Mutating a minibinder against an XRE family transcriptional regulator

The site on this XRE family transcriptional regulator posed a problem of mixed chemistry. Its helices displayed hydrophobic side chains among charged ones, and an adjoining loop offered an aromatic ring alongside polar groups. A binder had to cover the greasy surfaces while compensating any polar atoms it took away from water.

Target sequence: MTEQMIVDVAKMFKKRVKDGLFDRDMTQRDLANAVGVTEAVLSLAINTYAINKQSREVRAKVRQLLDIQDI

Starting design, a minibinder of 90 residues: SLNFEAMNPYEKRVVRQLGRVERRIARLLREAERKGDEVSVEVLQALQQNIVFLLALMESNPEGWADTVADSLDDIENLLDDVEEELRRQ

A model of the two together, with the target as the first chain:
């Protein structure tokens, strides 16, 4: 349950990020630059369920930039 | 608990993919360490933890893990392609 829920939430977040980038005519590279990380660090945080501290911090910044409040 | 011999052919393929991905992460991690690419090292170490997490998922959801694990491995492989490309530029 807990593991599956983490993966499911990560998939929802990934979709929300894709939609947010599309709505703003931004690339993933643009987002990485805005957060101040490499594309690989960004991709780890938004395309996987990585739970390490850096990924959590990156996701928090992405939420702010893309106005993702509910997940 | 999981028994490889009892798995259907699809499940066996996913387990083999998991093994290949784990070994690929290990190879790229050694390369990143040799090149002193600390960012790639951290990403690859986090991906090793993602593999450990997938093993735990397979144990906790023995009847329904295969599609979730396969999808997760595909996402990890896409990221590994990017990490490998970056390391080759150095």
């Amino acid at each position: 349950m807990t593991e599956q829920m983490i993966v499911d939430v990560a998939k929802m977040f990934k979709k929300r990020v894709k939609d947010g980038l599309f709505d703003r005519d931004m690339t993933q590279r643009d987002l990485a630059n805005a957060v101040g990380v490499t594309e690989a660090v960004l991709s780890l945080a938004i395309n996987t369920y990585a739970i390490n501290k850096q990924s959590r911090e990156v996701r928090a910044k992405v939420r702010q930039l893309l106005d993702i409040q509910d997940i | 608990s999981l028994n490889f011999e009892a798995m259907n052919p699809y499940e066996k393929r996913v387990v083999r993919q998991l093994g290949r991905v784990e070994r690929r992460i290990a190879r790229l991690l050694r390369e990143a360490e040799r090149k002193g690419d600390e960012v790639s090292v951290e990403v690859l170490q986090a991906l090793q933890q993602n593999i450990v997490f997938l093993l735990a998922l397979m144990e906790s959801n023995p009847e329904g893990w295969a599609d979730t694990v396969a999808d997760s491995l595909d996402d990890i492989e896409n990221l590994l392609d990017d990490v490998e490309e970056e390391l080759r530029r150095q």

All complexes described here were modelled, and all binding outcomes were predicted from them rather than measured.

At the start, the binder's second helix placed Val43, Ala46 and Leu47 around target Leu44. Further along, binder Asn50 met the target loop at Thr48, Tyr49 and Ala50, and binder Phe53 reached the target's first helix. The binder's third helix supplied salt bridges from Asp71 and Asp75 to target Lys11 and Lys14, respectively. Each design below was built from, and compared with, the best one so far, called the parent.

1. Taken alone, p.Phe53Arg was predicted to make the binder hold the target far less tightly than the parent did. In the second helix, the phenylalanine ring had rested against target Glu3, Ile6, Val7 and Tyr49. Arginine exchanged those contacts for a hydrogen bond to the backbone of target Tyr49 and contact with Ile51, while binder Asn50 lost its hold on target Tyr49 and Ala50. A flexible, charged chain was probably a poor substitute for a ring on this largely hydrophobic patch.

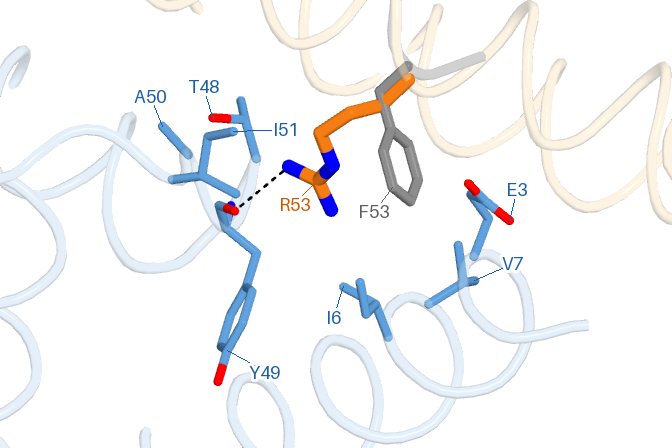
Close-up of p.Phe53Arg, with the old side chain gray, the new one orange, and target residues including Glu3, Ile6, Val7 and Tyr49 blue. Dashes in these pictures mark polar contacts in a single prediction; the text goes by what most predictions agree on, which may be fewer bonds.

2. Per the model, binding after p.Asn50Phe moved sharply downward from the parent. The second-helix asparagine had hydrogen-bonded to target Thr48, made a backbone hydrogen bond with Tyr49, and lain against Tyr49 and Ala50. With phenylalanine, the binder could not be placed reliably. The ring's bulk and inability to form ordinary hydrogen bonds were plausible causes.

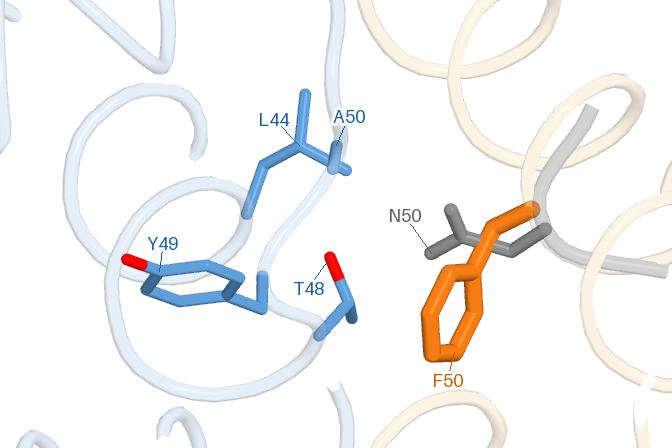
The p.Asn50Phe site with target Leu44, Thr48, Tyr49 and Ala50.

3. When p.Val43Arg was introduced, the prediction was much looser binding. Valine, in the second helix, had nestled against target Ala40, Val41 and Leu44. No dependable arrangement emerged for the variant, but this nonpolar cluster seemed ill suited to a long side chain whose charge needs water or a partner.

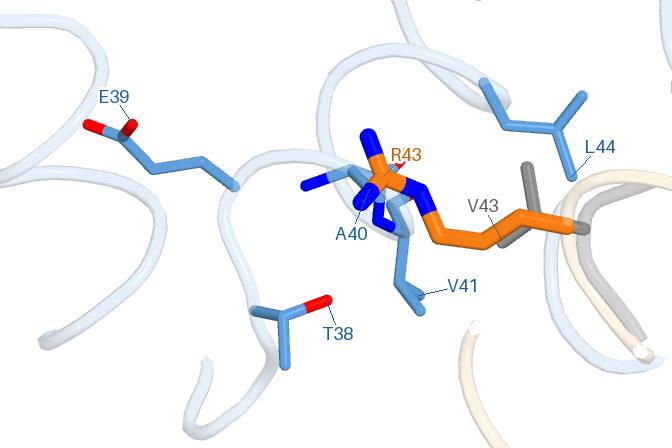
The p.Val43Arg variant laid onto the parent's pose, with target Ala40, Val41 and Leu44.

4. On its own, the p.Ala46Arg variant was expected to bind far less tightly than the parent. The alanine methyl, one turn along from binder Val43, had touched target Leu44. The variant's position on the target was uncertain, so crowding or an uncompensated charge could only be inferred.

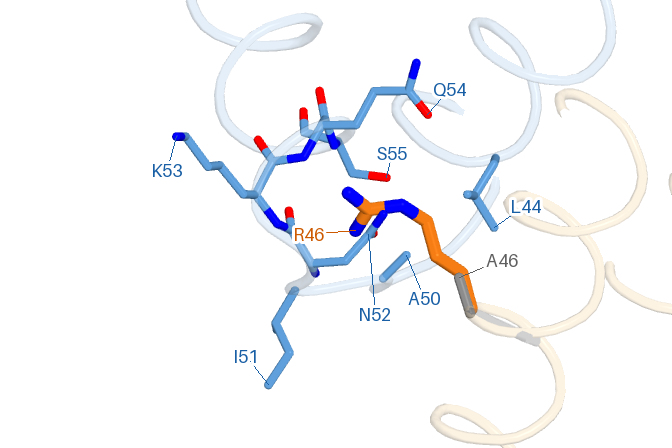
The p.Ala46Arg variant overlaid on the parent's pose, with target Leu44, Ala50 and Asn52.

5. Modelled binding after p.Asn50Trp fell steeply relative to the parent. Tryptophan lay against target Thr48 and Tyr49 but made none of asparagine's hydrogen bonds, and binder Phe53 and Leu54 both lost contact with target Tyr49. Binder Asp82 also came near the like charge of target Glu39. The large ring apparently disturbed the fit beyond its own position, and fresh contacts such as binder Glu42 with target Gln54 did not compensate.

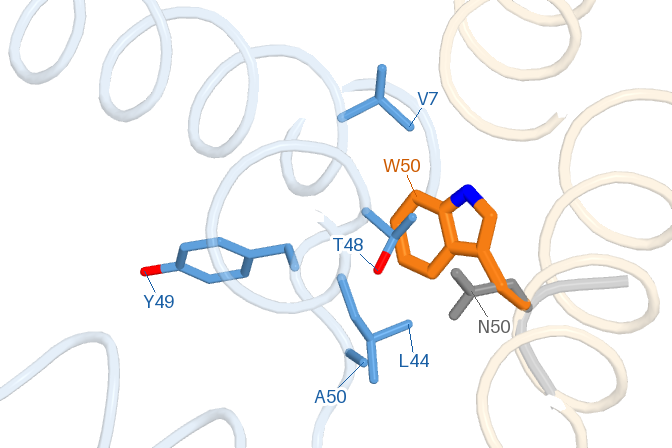
The p.Asn50Trp site with target Thr48, Tyr49 and Ala50.

6. With p.Leu47Thr/p.Asn50Tyr introduced, the model showed looser binding. Threonine only grazed target Leu44, which leucine had packed against, while tyrosine touched target Thr48 without the earlier hydrogen bonds. Binder Phe53 and Leu54 again parted from target Tyr49. Either reduced hydrophobic cover or the disturbed loop contacts could have been responsible.

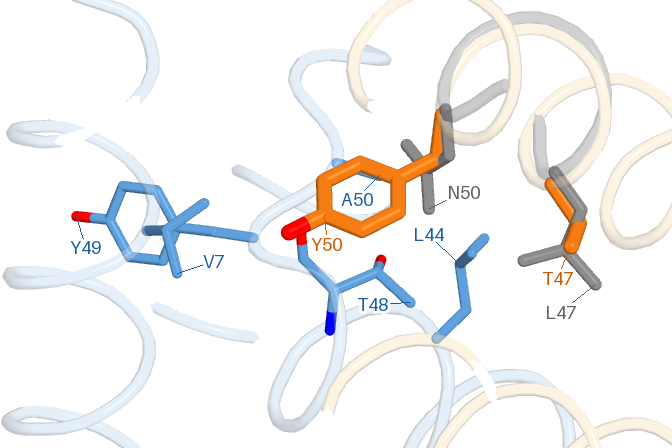
The p.Leu47Thr/p.Asn50Tyr sites with target Leu44, Thr48 and Tyr49.

7. Taken alone, the p.Asn50Asp variant was predicted to bind more tightly than the parent. Aspartate kept the hydrogen bond to target Thr48 and the packing against Tyr49, and it bonded to the backbone of both Tyr49 and Ala50. A carboxylate of nearly asparagine's size probably suited the loop's hydrogen-bond donors. Elsewhere, binder Glu42 gained a hydrogen bond to target Asn52, and binder Ala56 and Leu57 picked up target Glu3 and Val7, respectively. Losses included the salt bridge from binder Asp71 to target Lys11. This design became the parent.

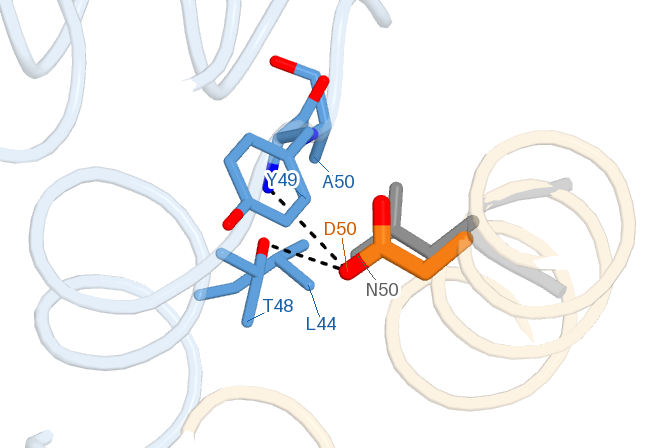
The p.Asn50Asp site with target Thr48, Tyr49 and Ala50.

8. Per the model, binding after p.Leu54Thr/p.Ala56Leu dropped far below the parent's. In the second helix, Leu54 had only skimmed target Tyr49, while Ala56 had sat against target Glu3. The variant gave no trustworthy complex. Leucine may have been too large at position 56, or threonine may have weakened the helix, but the pairing left the cause unresolved.

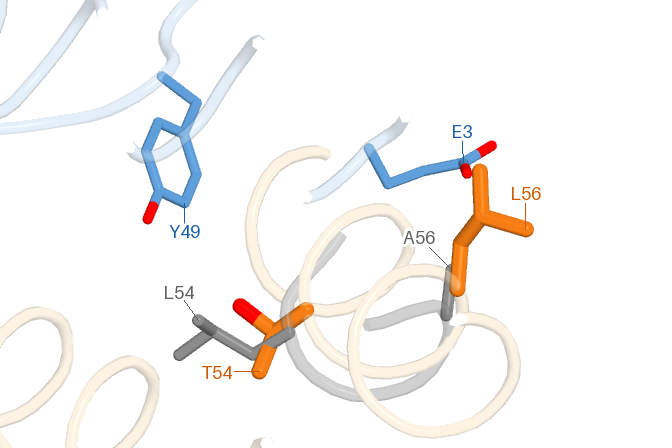
The p.Leu54Thr/p.Ala56Leu sites with target Glu3 and Tyr49.

9. Introducing p.Asp82Leu gave tighter predicted binding. The third-helix aspartate had made no lasting target contact, whereas leucine settled against target Glu39 and Ala40. It likely helped by adding nonpolar contact and removing a negative charge near the glutamate. The gain came even though binder Asp50 lost its hydrogen bonds to target Thr48 and Ala50. The mutation was carried forward alongside p.Asn50Asp.

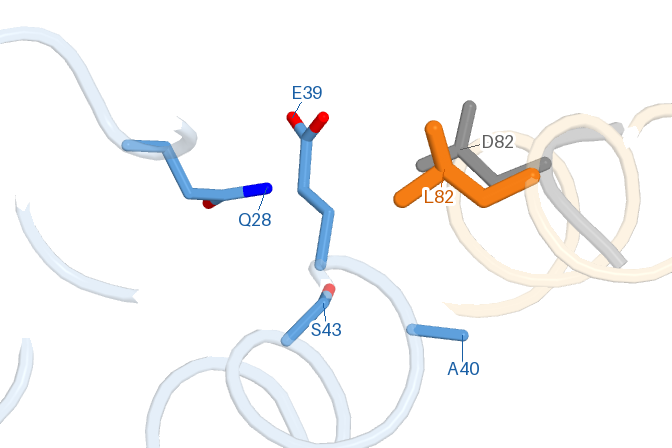
The p.Asp82Leu site with target Gln28, Glu39, Ala40 and Ser43.

10. By itself, the p.Leu47Gln variant was computed to bind much less tightly than the parent. The second-helix leucine had packed against target Leu44, and with glutamine no convincing binding geometry was found. Together with the earlier threonine design, this suggested that the position needed a substantial hydrophobic side chain.

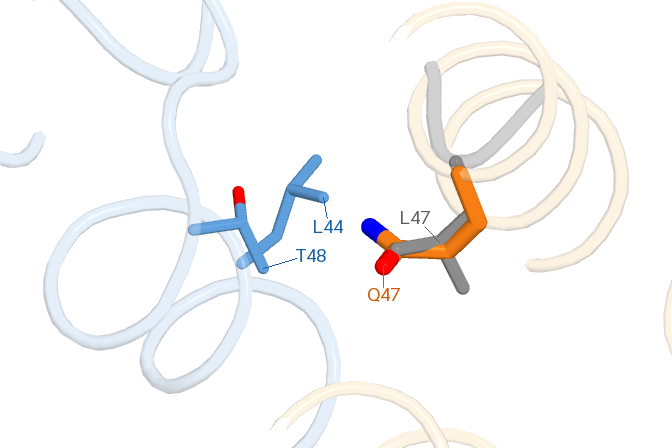
The p.Leu47Gln variant laid onto the parent's pose, with target Leu44 and Thr48.

11. In the model, binding after p.Ser60Asp moved neither clearly up nor down. The second-helix serine had hydrogen-bonded to target Glu3. Aspartate still touched that residue but brought a like charge close, and the contacts of binder Ala56 with target Glu3 and binder Leu57 with target Val7 lapsed. The contacts did not explain why this cost so little. The parent was retained.

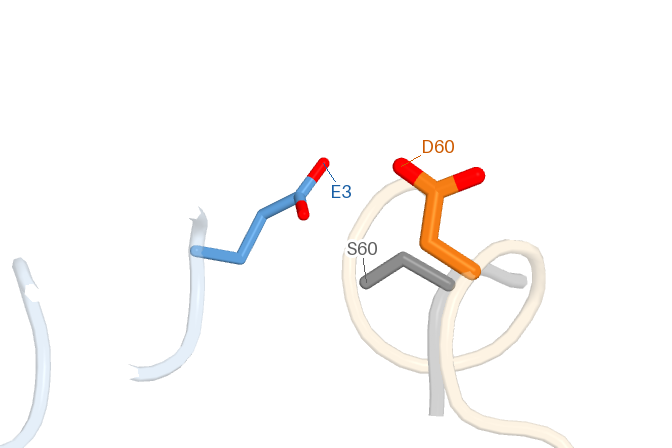
The p.Ser60Asp site with target Glu3.

12. Once p.Asp50Phe was introduced, predicted binding was far looser. The ring lay against target Thr48 and Tyr49, but the hydrogen bond to the Tyr49 backbone was gone, and binder Leu57 shifted from target Val7 to Gln4. As with the earlier aromatic replacements, packing seemed unable to stand in for a compact polar group at this loop.

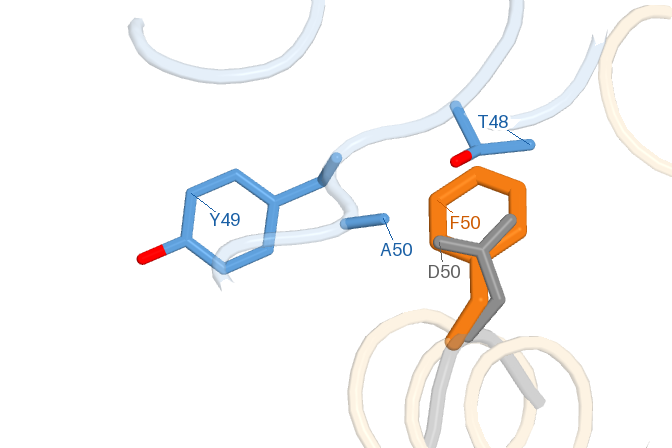
The p.Asp50Phe site with target Thr48, Tyr49 and Ala50.

13. Taken together, p.Ala56Glu/p.Leu79Tyr gave a variant expected to bind far less tightly than the parent. Binder Ala56 had touched target Glu3, and Leu79, in the binder's third helix, had rested on target Ser43 and Leu44. The new complex was too uncertain to interpret. Charge repulsion at position 56 and excess bulk at position 79 were both possible, and neither was tested separately.

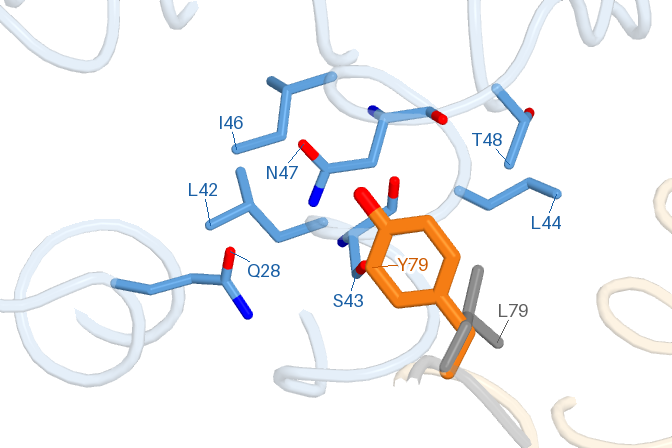
The p.Leu79Tyr site, with the variant overlaid on the parent's pose and target Ser43, Leu44 and Asn47 drawn.

14. Per the model, binding after p.Val52Ala stayed about level with the parent. Neither side chain at this second-helix position made persistent contact with the target, which probably explained why trimming it mattered little. The mutation was not kept.

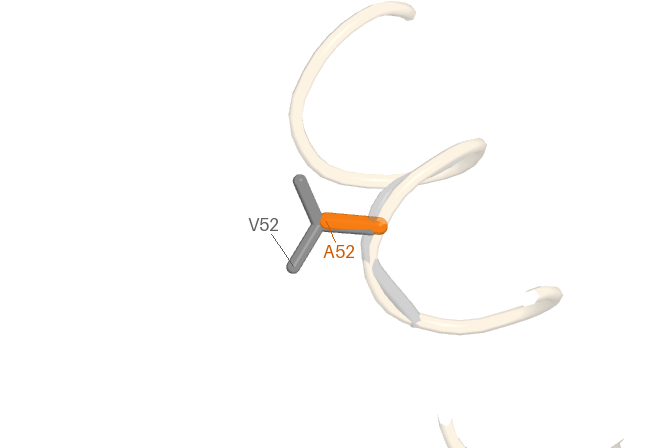
The p.Val52Ala site, with no target residue close enough to draw.

15. With p.Leu57Asp in place, the model showed much looser binding. The second-helix leucine had covered target Glu3 and Val7. Aspartate instead formed a hydrogen bond to target Gln4 and a salt bridge with Lys11, while binder Phe53 and Thr68 also lost target Val7. The new polar bonds apparently could not repay the loss of hydrophobic cover around that valine.

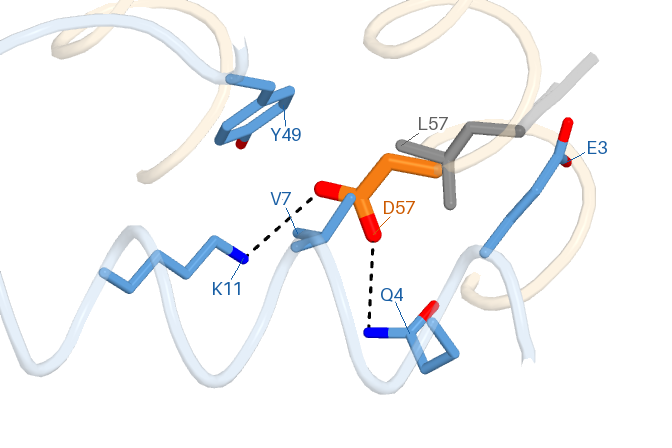
The p.Leu57Asp site with target Glu3, Gln4, Val7 and Lys11.

16. Taken alone, the p.Val39Leu variant was predicted to bind less tightly than the parent. Valine, in the second helix, had only brushed target Thr38 and Val41. Leucine made firmer contact with target Val41, but binder Val43 lost that same residue and binder Glu42 lost its hydrogen bond to target Asn52. The longer side chain seemed to gain at its neighbours' expense.

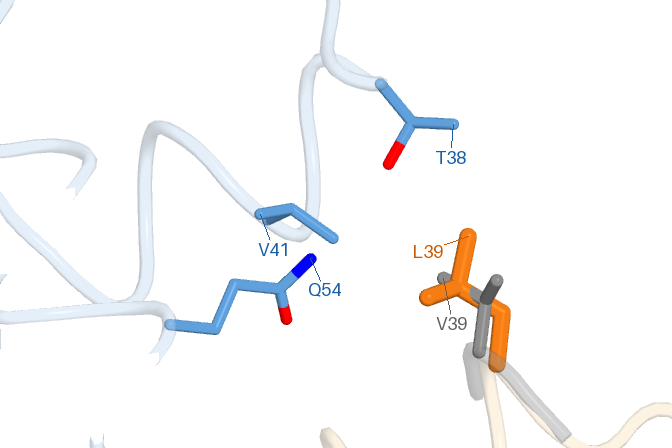
The p.Val39Leu site with target Thr38, Val41 and Gln54.

17. Computed binding after p.Leu54Phe remained roughly where the parent's was. Phenylalanine packed against target Tyr49, which leucine had scarcely reached. The added contact brought no evident benefit, for reasons the structure did not reveal, and the parent stood.

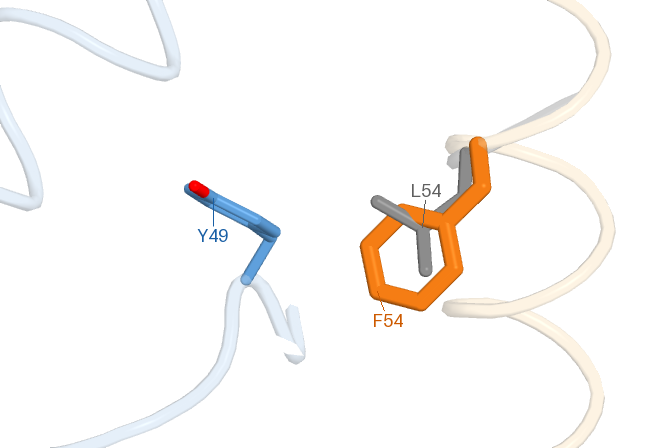
The p.Leu54Phe site with target Tyr49.

18. When p.Gln45Glu/p.Leu79Val was introduced, the prediction was tighter binding. Neither glutamine nor glutamate at second-helix position 45 held a steady target contact, and valine kept leucine's contacts with target Ser43 and Leu44. Binder Asp50 regained its hydrogen bond to target Thr48. The smaller valine may have let the helices seat better, or the added charge may have acted indirectly, but neither mutation could be credited alone. Both were carried forward.

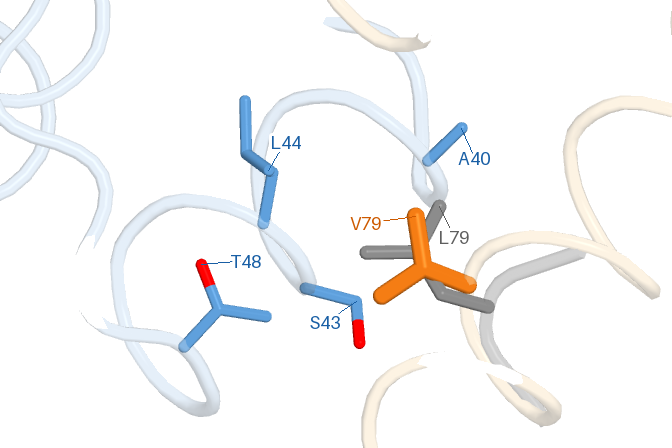
The p.Leu79Val site with target Ala40, Ser43, Leu44 and Thr48.

19. On its own, the p.Ala46Leu variant was expected to bind less tightly than the parent. Leucine kept alanine's contact with target Leu44 and also reached Asn52. However, binder Glu42 lost its hydrogen bond to target Asn52, and binder Val79 lost target Leu44. Considered with the arginine result, this suggested little spare room at position 46.

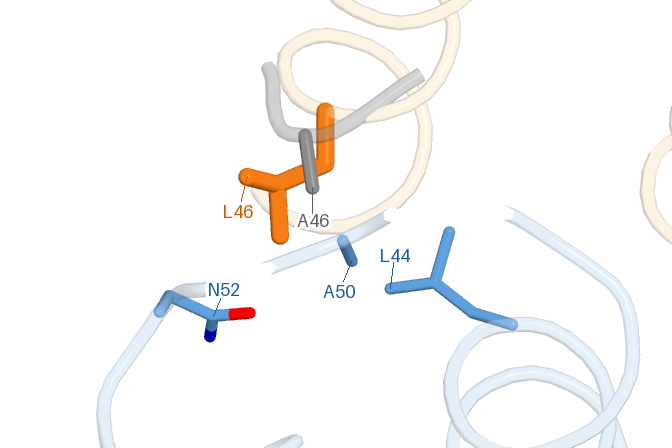
The p.Ala46Leu site with target Leu44, Ala50 and Asn52.

The best design overall was design 18, carrying p.Gln45Glu/p.Asn50Asp/p.Leu79Val/p.Asp82Leu. It was predicted to bind far better than the starting design, and its interface was modelled with confidence.

Final sequence: SLNFEAMNPYEKRVVRQLGRVERRIARLLREAERKGDEVSVEVLEALQQDIVFLLALMESNPEGWADTVADSLDDIENVLDLVEEELRRQ

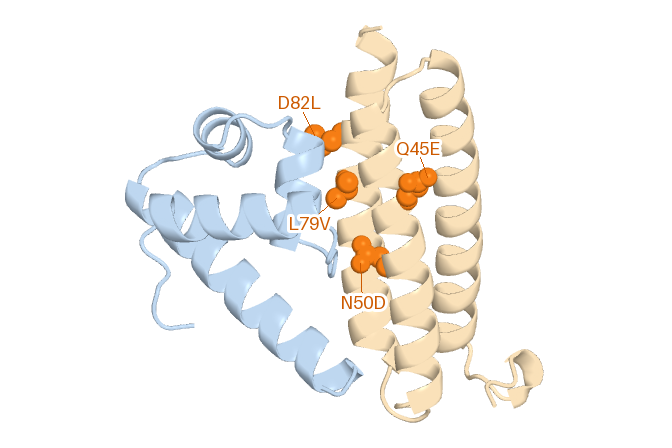
The whole final complex, with the target pale blue, the binder pale orange, and side chains that differ from the start as orange spheres.

The predictions favored a binder that covered the hydrophobic patches on either side of the target loop and met the loop itself with a small polar group. Around target Leu44, that meant binder Val43, a small Ala46 and a hydrophobic Leu47. Valine served nearby at binder position 79, though tested only together with Glu45, and binder Leu82 extended the cover to target Glu39 and Ala40. Around target Val7, binder Phe53 and Leu57 were preferred to the charged replacements tried. At the loop, aspartate was the best residue tested at binder position 50, hydrogen-bonding to target Thr48 and the Tyr49 backbone.

Further polar links in the final model were never tested directly. Binder Glu42 and Ser72 hydrogen-bonded to target Asn52 and Tyr49, and binder Asp75 and Glu85 formed salt bridges with target Lys14 and Arg29, respectively. The single mutations at binder positions 52, 54 and 60 made little predicted difference.

The predictions argued against aromatic rings at binder position 50, charged or polar replacements at 43, 47, 53 and 57, and larger side chains at 39 and 46. A new contact was generally not favored when it displaced the packing or hydrogen bonds of its neighbours, unless, as with Asp50 and Leu82, the new side chain appeared to suit its own patch of the target better.